The surface that this nanobody covered on its target, a lysozyme inhibitor LprI N-terminal domain-containing protein from Microbulbifer thermotolerans, was made of helices and adjoining loops. It offered charged side chains, exposed backbone and a hydrophobic patch.

Target sequence: MKKILLFLSVMSANSACAFNIDEIDKECSKGLIDEMLSCYQSYNDELDELIKEKIEDAKVNYENPKLAIDTQPLWESYINKWCSGRNRLSGGWGQLVYYNCIVDHKIMRLEQLNKYYCTDNGCGKKI

Starting nanobody: QVQLQESGGGSVQAGGSLTLSCAASGYTLKDYNSGWFRQAPGKENEGVAAISRHDGTITYADSVKGRFTISRDNAKDTVYLRMNSLKPEDTAIYYCASIRLSTSNQPPKYYWGQGTQVTVSS

In silico complex, binder last:
Amino acid sequence: MKKILLFLSVMSANSACAFNIDEIDKECSKGLIDEMLSCYQSYNDELDELIKEKIEDAKVNYENPKLAIDTQPLWESYINKWCSGRNRLSGGWGQLVYYNCIVDHKIMRLEQLNKYYCTDNGCGKKI
Amino acid sequence: QVQLQESGGGSVQAGGSLTLSCAASGYTLKDYNSGWFRQAPGKENEGVAAISRHDGTITYADSVKGRFTISRDNAKDTVYLRMNSLKPEDTAIYYCASIRLSTSNQPPKYYWGQGTQVTVSS
Repeated sequence: MKKILLFLSVMSANSACAFNIDEIDKECSKGLIDEMLSCYQSYNDELDELIKEKIEDAKVNYENPKLAIDTQPLWESYINKWCSGRNRLSGGWGQLVYYNCIVDHKIMRLEQLNKYYCTDNGCGKKI
Repeated sequence: QVQLQESGGGSVQAGGSLTLSCAASGYTLKDYNSGWFRQAPGKENEGVAAISRHDGTITYADSVKGRFTISRDNAKDTVYLRMNSLKPEDTAIYYCASIRLSTSNQPPKYYWGQGTQVTVSS
């Protein structure tokens, strides 16, 4: 599992930007609860790095990086409260439901950032 | 009401066998990850065996491999845990569970039973 995630990052730079919660669930919903949780946590770590990289890209290469910078801590606070508040379970099951929720939201955030900071002329990319 | 019901627990001597059953009602069992976990007194929950909803892949904890067998009868919406060569260390409350995590258009759903006691004496 973990080696597959690293391999995905290396092999599929363009494809790694096309995360899909349905495919992640298909991969991570195997094994015992600890294995499922580890799988979701690995995706969480990868998405954190990609979001960080995209915000750095915005700082360097785009006219309006402040939009991403200012909204990021607000968005993080929101998803932490939302995904924690949905949890009616304790222990490892609760963590699993939490990380499944978090990964889904981080996919959506990465897509949002990629859509706004796109490669077309109208997206505010610096020359 | 009751959507996941366990049966088959009890007391046996070391080396004996038991089969646990877990009957689902009100949902289609094969659409969920199904599995068993156990909790011994003073210990945290331990996953025992699971069947993946996506492809039916079966996984066992190392502590039970070769002794326990999980199976599923989709026509009866029932999952089983056949436990052979039982050891005192297998003494625990056994819970079955079904879980489906969030997908693009579906919220998470999860069910579990009340637990059934398994006691293995020396």

Residues are numbered sequentially along each chain, without an antibody scheme. All structures and effects on binding came from computation, not experiment.

Initially, the binder's CDR1 and CDR2 met the target's stretch from D25 to L32. CDR3 reached the target's D22, R86 and N100 and, with framework residues, covered hydrophobic side chains including L89, W93 and V97. Each round edited the best design so far, called the reference, and was compared with it.

## Round 1: positions 50, 59, 99 and 103

Together, A50M, T59L, I99M and T103N were expected to reduce affinity greatly. In CDR2, A50 had grazed the target's G31 and L32, and T59 had rested against them. In CDR3, I99 had lain on target W93, while T103 brushed I21, D22 and D25. The variant had no reliable pose. Longer side chains may have crowded the G31 loop, but no edit could be singled out.

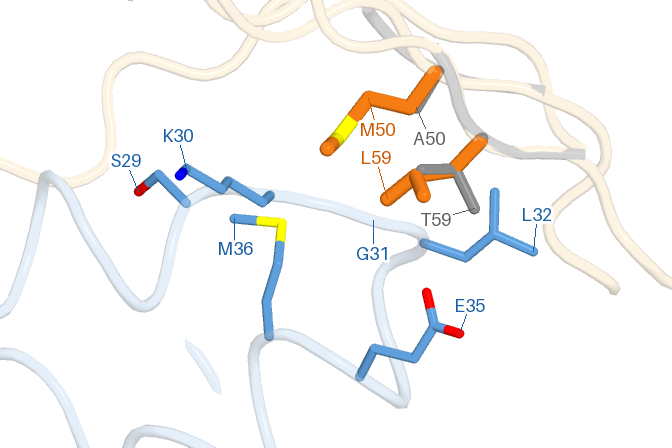
T59L and A50M near target G31 and L32, overlaid on the earlier pose, with old side chains gray, new ones orange and target residues blue. Only one of the repeated predictions is pictured each time, with dashes for its possible hydrogen bonds; the description keeps to bonds found in a majority of the models.

## Round 2: positions 33, 54, 102 and 110

With N33R, H54Y, S102L and Y110L, the modelled interaction got stronger. In CDR1, N33 had hydrogen-bonded to the backbone of target S29; the longer arginine bonded to that of G31 and lay against M36. In CDR2, Y54 kept the histidine's hydrogen bond to target D25 and its packing on D25 and K26, and extended to S29.

In CDR3, L102 gave up the serine's side-chain bonds to target R86 and N100, kept a backbone bond to N100 and leaned on D104. L110 retained target V97 but lost the tyrosine's contacts with R88 and L89. Binder F37 and A97 also left target W93. The new packing may have outweighed these losses, and all four edits entered the reference with the credit undivided.

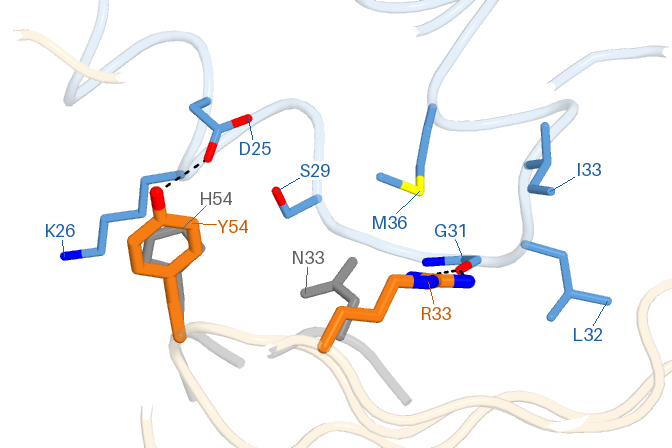
H54Y and N33R beside target D25, K26, S29, G31 and M36.

## Round 3: positions 52, 54, 108 and 110

The set S52K, Y54D, P108I and L110I was expected to hurt badly. Binder S52 had bonded to the backbone of target S29, and Y54 to D25; in CDR3, P108 had skimmed target R86 and L110 had touched V97. No dependable complex emerged. Like charges may have repelled, with the new aspartate near target D25 and the lysine near K30.

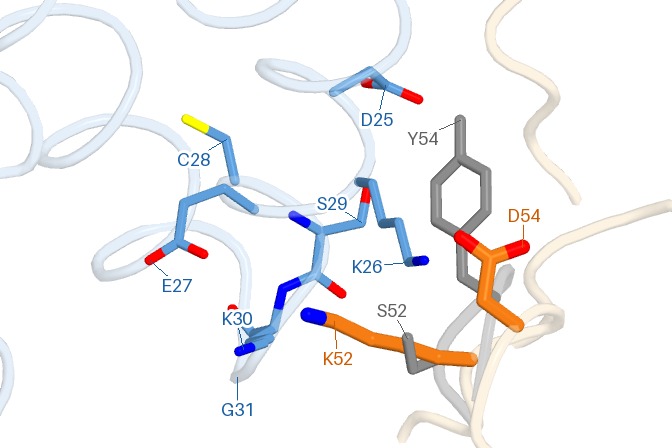
Y54D and S52K, overlaid on the earlier pose, near target D25, K26, S29 and K30.

## Round 4: position 59

T59I alone made the modelled interaction much weaker. The threonine had sat against target G31 and L32, and with isoleucine the binder could not be placed with confidence. Exchanging a hydroxyl for an ethyl group adds bulk and removes polarity, either of which might have been unwelcome against this loop.

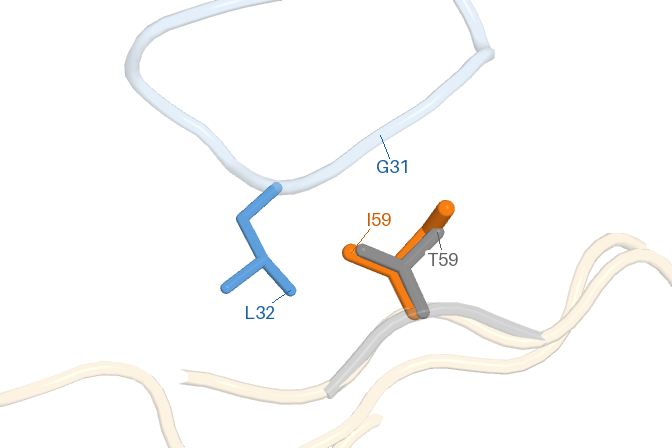
T59I, overlaid on the earlier pose, beside target G31 and L32.

## Round 5: position 52

S52N, in CDR2, was expected to enhance affinity. Serine and asparagine both hydrogen-bonded to the backbone of target S29, so the contacts did not explain the gain, though the amide may have offered better geometry. N52 was carried forward. In this new reference, binder R33 bonded to the backbone of both S29 and G31, and the backbone of P108 to target R86.

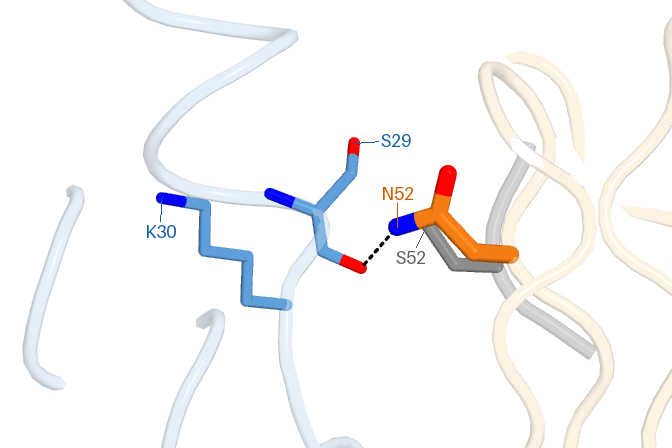
S52N beside target S29 and K30.

## Round 6: positions 33, 53, 57 and 106

A large drop in affinity was predicted for R33S, R53S, T57S and Q106E. Serine at 33 lacked the arginine's reach toward target G31 and M36, and serine at 53 could not replace the salt bridge to D25. Binder T57 and Q106 had made no lasting contact, so the arginines were the likelier cause, although the pose was too uncertain to tell.

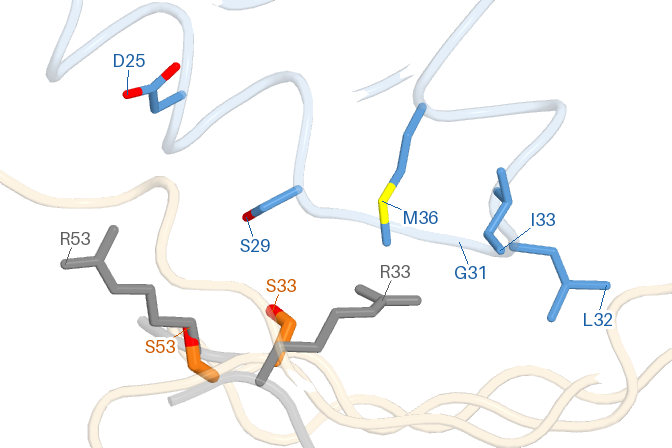
R33S and R53S near target D25, S29, G31 and M36.

## Round 7: positions 50, 52, 108 and 110

The modelled interaction got far weaker with A50S, N52T, P108K and L110Y. These edits replaced a glancing touch on target L32, the amide bonded to S29, the proline at R86 and the leucine on V97. No trustworthy pose remained. Tyrosine at 110 had been accommodated in the starting design, so it was unlikely to be the whole explanation.

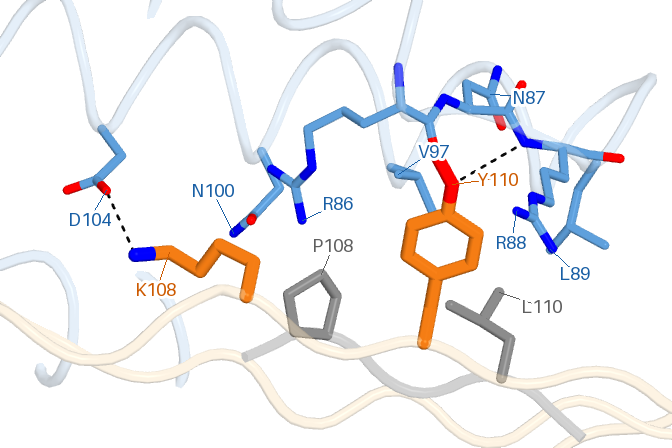
P108K and L110Y near target R86, R88, L89 and V97.

## Round 8: position 108

On its own, P108K was expected to reduce affinity sharply. The proline's backbone had bonded to target R86, whereas the lysine variant had no well-defined pose. A long, positive side chain beside that arginine was plausibly repelled or crowded. This edit could have sufficed to explain the previous round.

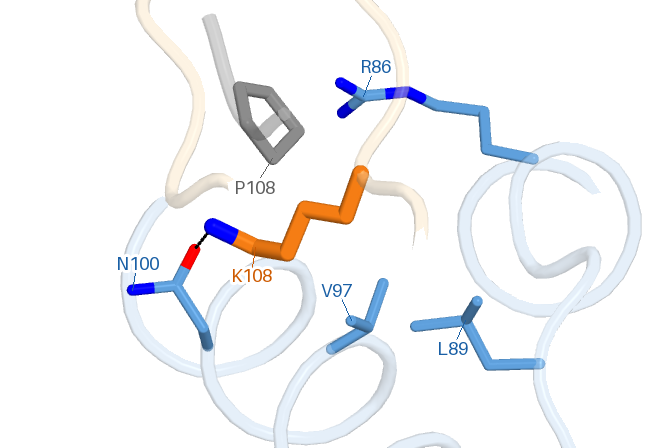
P108K near target R86, L89, V97 and N100.

## Round 9: position 33

R33I was expected to hurt considerably. Isoleucine could not make the arginine's hydrogen bonds to target S29 and G31; it settled on W93 instead, and the binder shifted. Binder F37, N45 and A50 gained contacts with target L89, S90 and W93, respectively, while N52 lost S29, T59 lost G31 and L110 lost V97. The new contacts apparently did not repay the loss of the polar anchor.

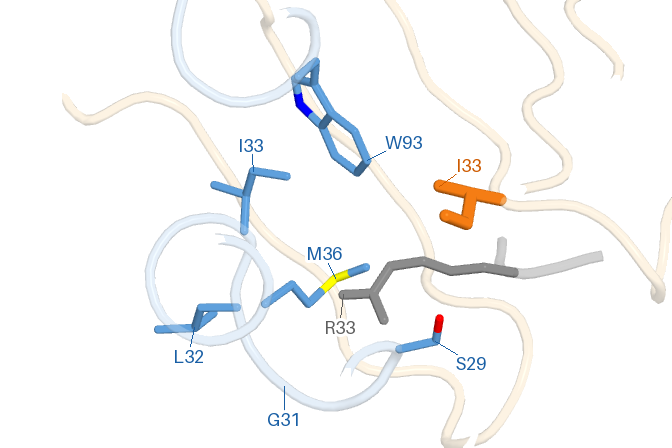
R33I among target S29, G31, M36 and W93.

## Round 10: positions 59, 99 and 101

Combining T59Y, I99V and L101V weakened the modelled interaction greatly. Binder I99 had covered target W93, and L101 had nestled among Y40, L96 and N100. With no credible pose, the cause stayed open: the shorter valines may have left gaps, or the tyrosine may have been too large beside target G31 and L32.

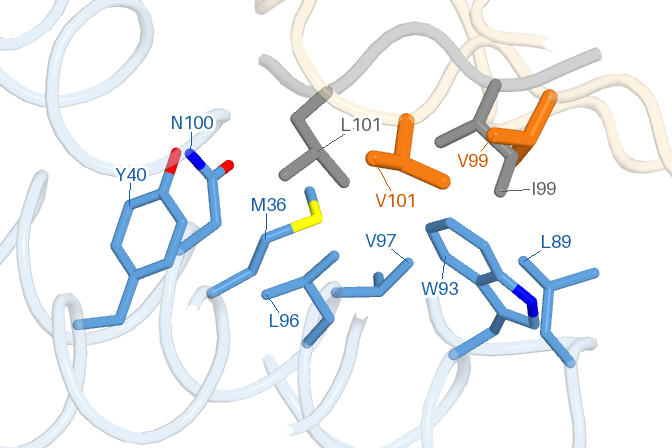
L101V and I99V near target Y40, W93, L96 and N100.

## Round 11: positions 52, 54 and 110

N52R, Y54F and L110T were expected to reduce affinity by a wide margin. Arginine replaced the compact amide at target S29, phenylalanine lacked the hydroxyl to bond with D25, and threonine offered V97 less hydrophobic surface. Any of these could have mattered, and the binder's placement was unresolved.

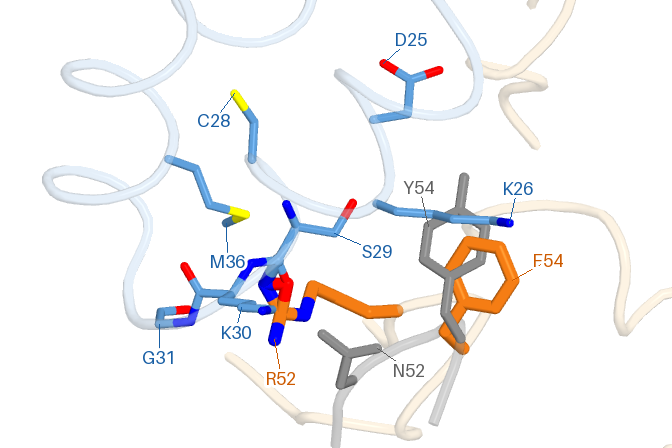
Y54F and N52R near target D25, K26, S29 and K30.

## Round 12: positions 33, 52, 99 and 102

For R33N, N52S, I99L and L102S, the modelled interaction was much weaker. Three of the edits restored starting residues. Binder N33 and S52 still bonded to target S29, L99 still lay on W93, and S102 kept the backbone bond to N100.

However, position 33 lost target G31 and M36, position 102 lost D104, and L110 left V97. Binder S52 regained packing on target K30, D55 its salt bridge to K30, and L101 its contact with V97. Those recoveries seemed to be worth less than what was surrendered.

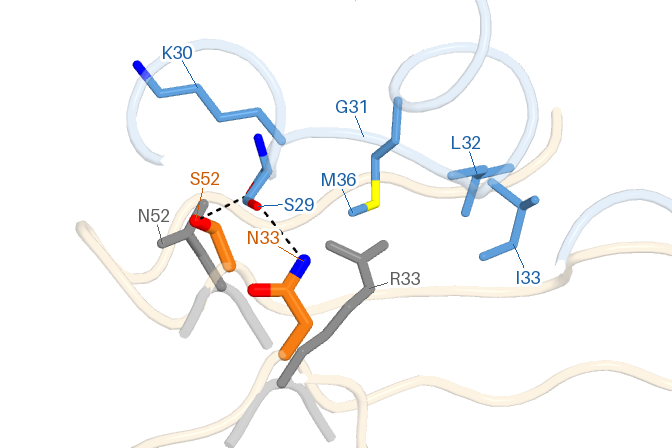
R33N and N52S beside target S29, K30, G31 and M36.

## Round 13: positions 33, 54, 102 and 110

R33Y, Y54G, L102F and L110G were expected to hurt severely. The glycines removed side chains that had met target D25, K26, S29 and V97, while rigid rings replaced the arginine at G31 and the leuc­ine at D104. No convincing complex formed, and lost packing could not be separated from possible crowding.

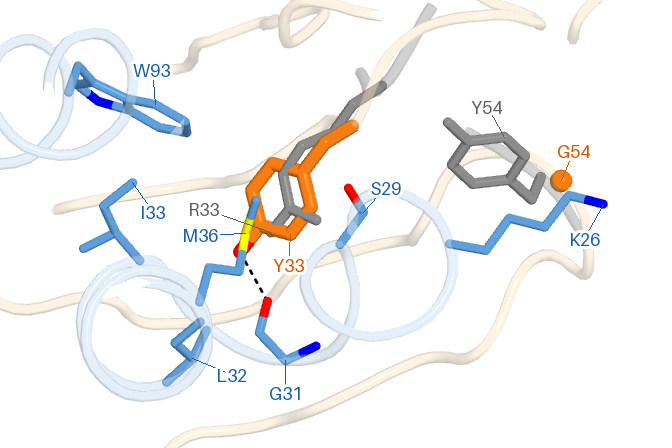
R33Y and Y54G near target K26, S29, G31 and M36.

## Round 14: position 33

The single edit R33T was expected to reduce affinity. Where arginine had engaged target S29, G31 and M36, threonine held no persistent contact. Polarity alone was apparently not enough without the length to reach the loop.

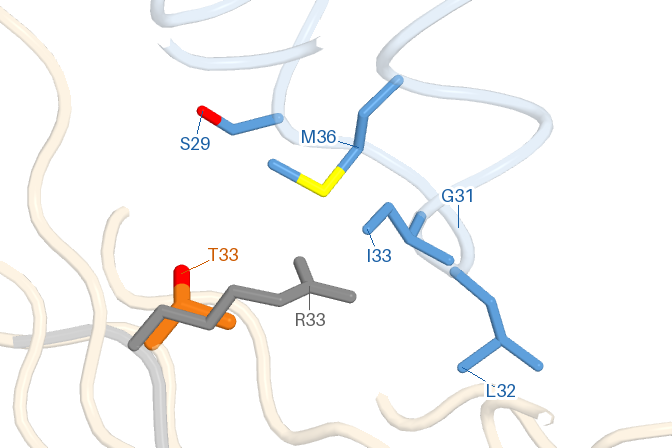
R33T near target S29, G31 and M36.

## Round 15: positions 53, 54 and 110

A much weaker modelled interaction followed R53K, Y54R and L110I. Binder R53 and Y54 had both engaged target D25, and L110 had rested on V97. Although the edits added positive charge near the aspartate, no reliable pose was found. Shape may have mattered more than charge, or the new arginine may have been repelled by target K26.

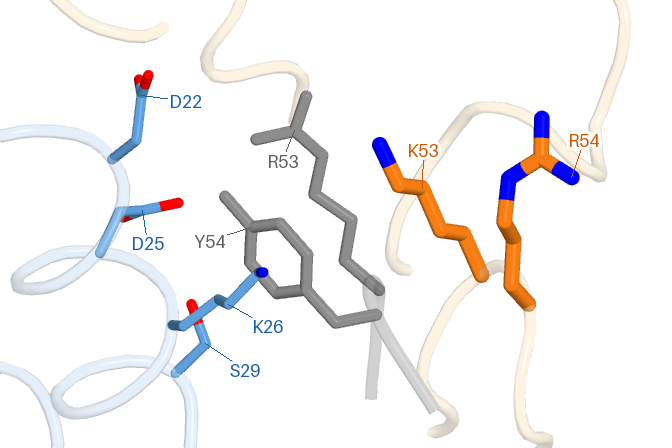
Y54R and R53K, overlaid on the earlier pose, near target D22, D25 and K26.

## Round 16: positions 59, 97 and 108

T59S, A97Y and P108A were expected to help. The smaller S59 still packed against target G31 and L32, and A108 preserved the backbone bond to R86, which therefore did not require proline. In CDR3, A97 had lacked a stable contact, whereas Y97 laid its ring against target W93. That packing was a plausible source of the gain, though it was not tested alone. All three edits were kept.

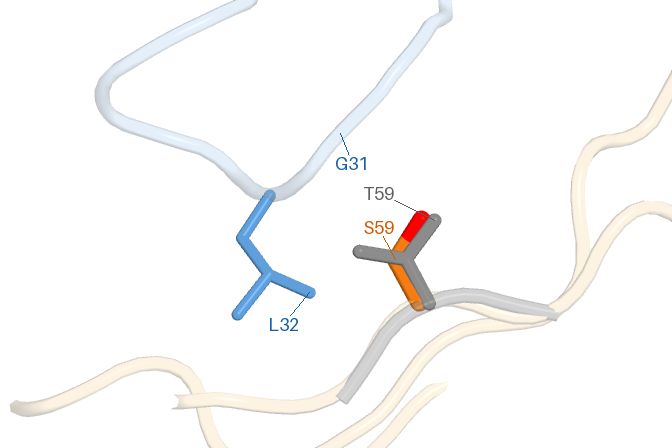
T59S beside target G31 and L32.

## What the predictions favored

The design from round 16 was the best overall, with a confidently modelled interface and predicted affinity far above the start. It carried N33R, S52N, H54Y, T59S, A97Y, S102L, P108A and Y110L.

Final nanobody: QVQLQESGGGSVQAGGSLTLSCAASGYTLKDYRSGWFRQAPGKENEGVAAINRYDGTISYADSVKGRFTISRDNAKDTVYLRMNSLKPEDTAIYYCYSIRLLTSNQPAKLYWGQGTQVTVSS

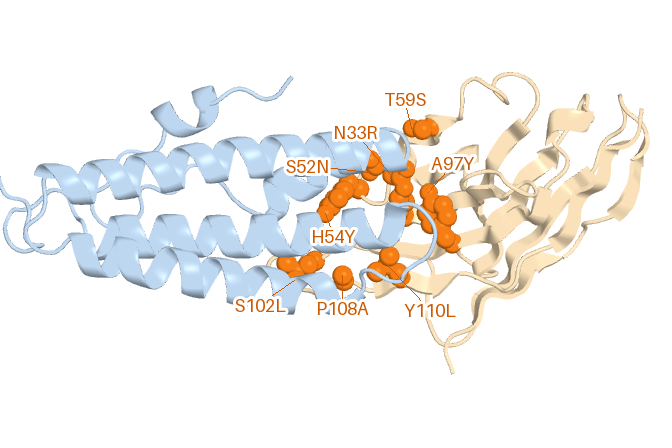
The final complex, with the target pale blue, the binder pale orange and side chains that differ from the start as orange spheres.

Along the target's S29 to G31 backbone, the predictions favored hydrogen-bond donors of suitable reach: arginine at binder position 33 and asparagine at 52, both supported by single edits. Target D25 was held by binder R53 and Y54, and D22 by S104.

The hydrophobic patch suited aromatic and aliphatic side chains. Binder Y97 and I99 covered target W93, L101 met Y40 and L96, L110 spanned L89, W93 and V97, and framework W112 lay on L89. Binder L102 added packing on target D104 beside its backbone bond to N100. These preferences rested on contacts and grouped edits, so they were less certain.

Small residues suited binder positions 59 and 108, facing target G31 and L32 and target R86, respectively. The clearest things to avoid were isoleucine at 59, lysine at 108, and isoleucine or threonine in place of the arginine at 33.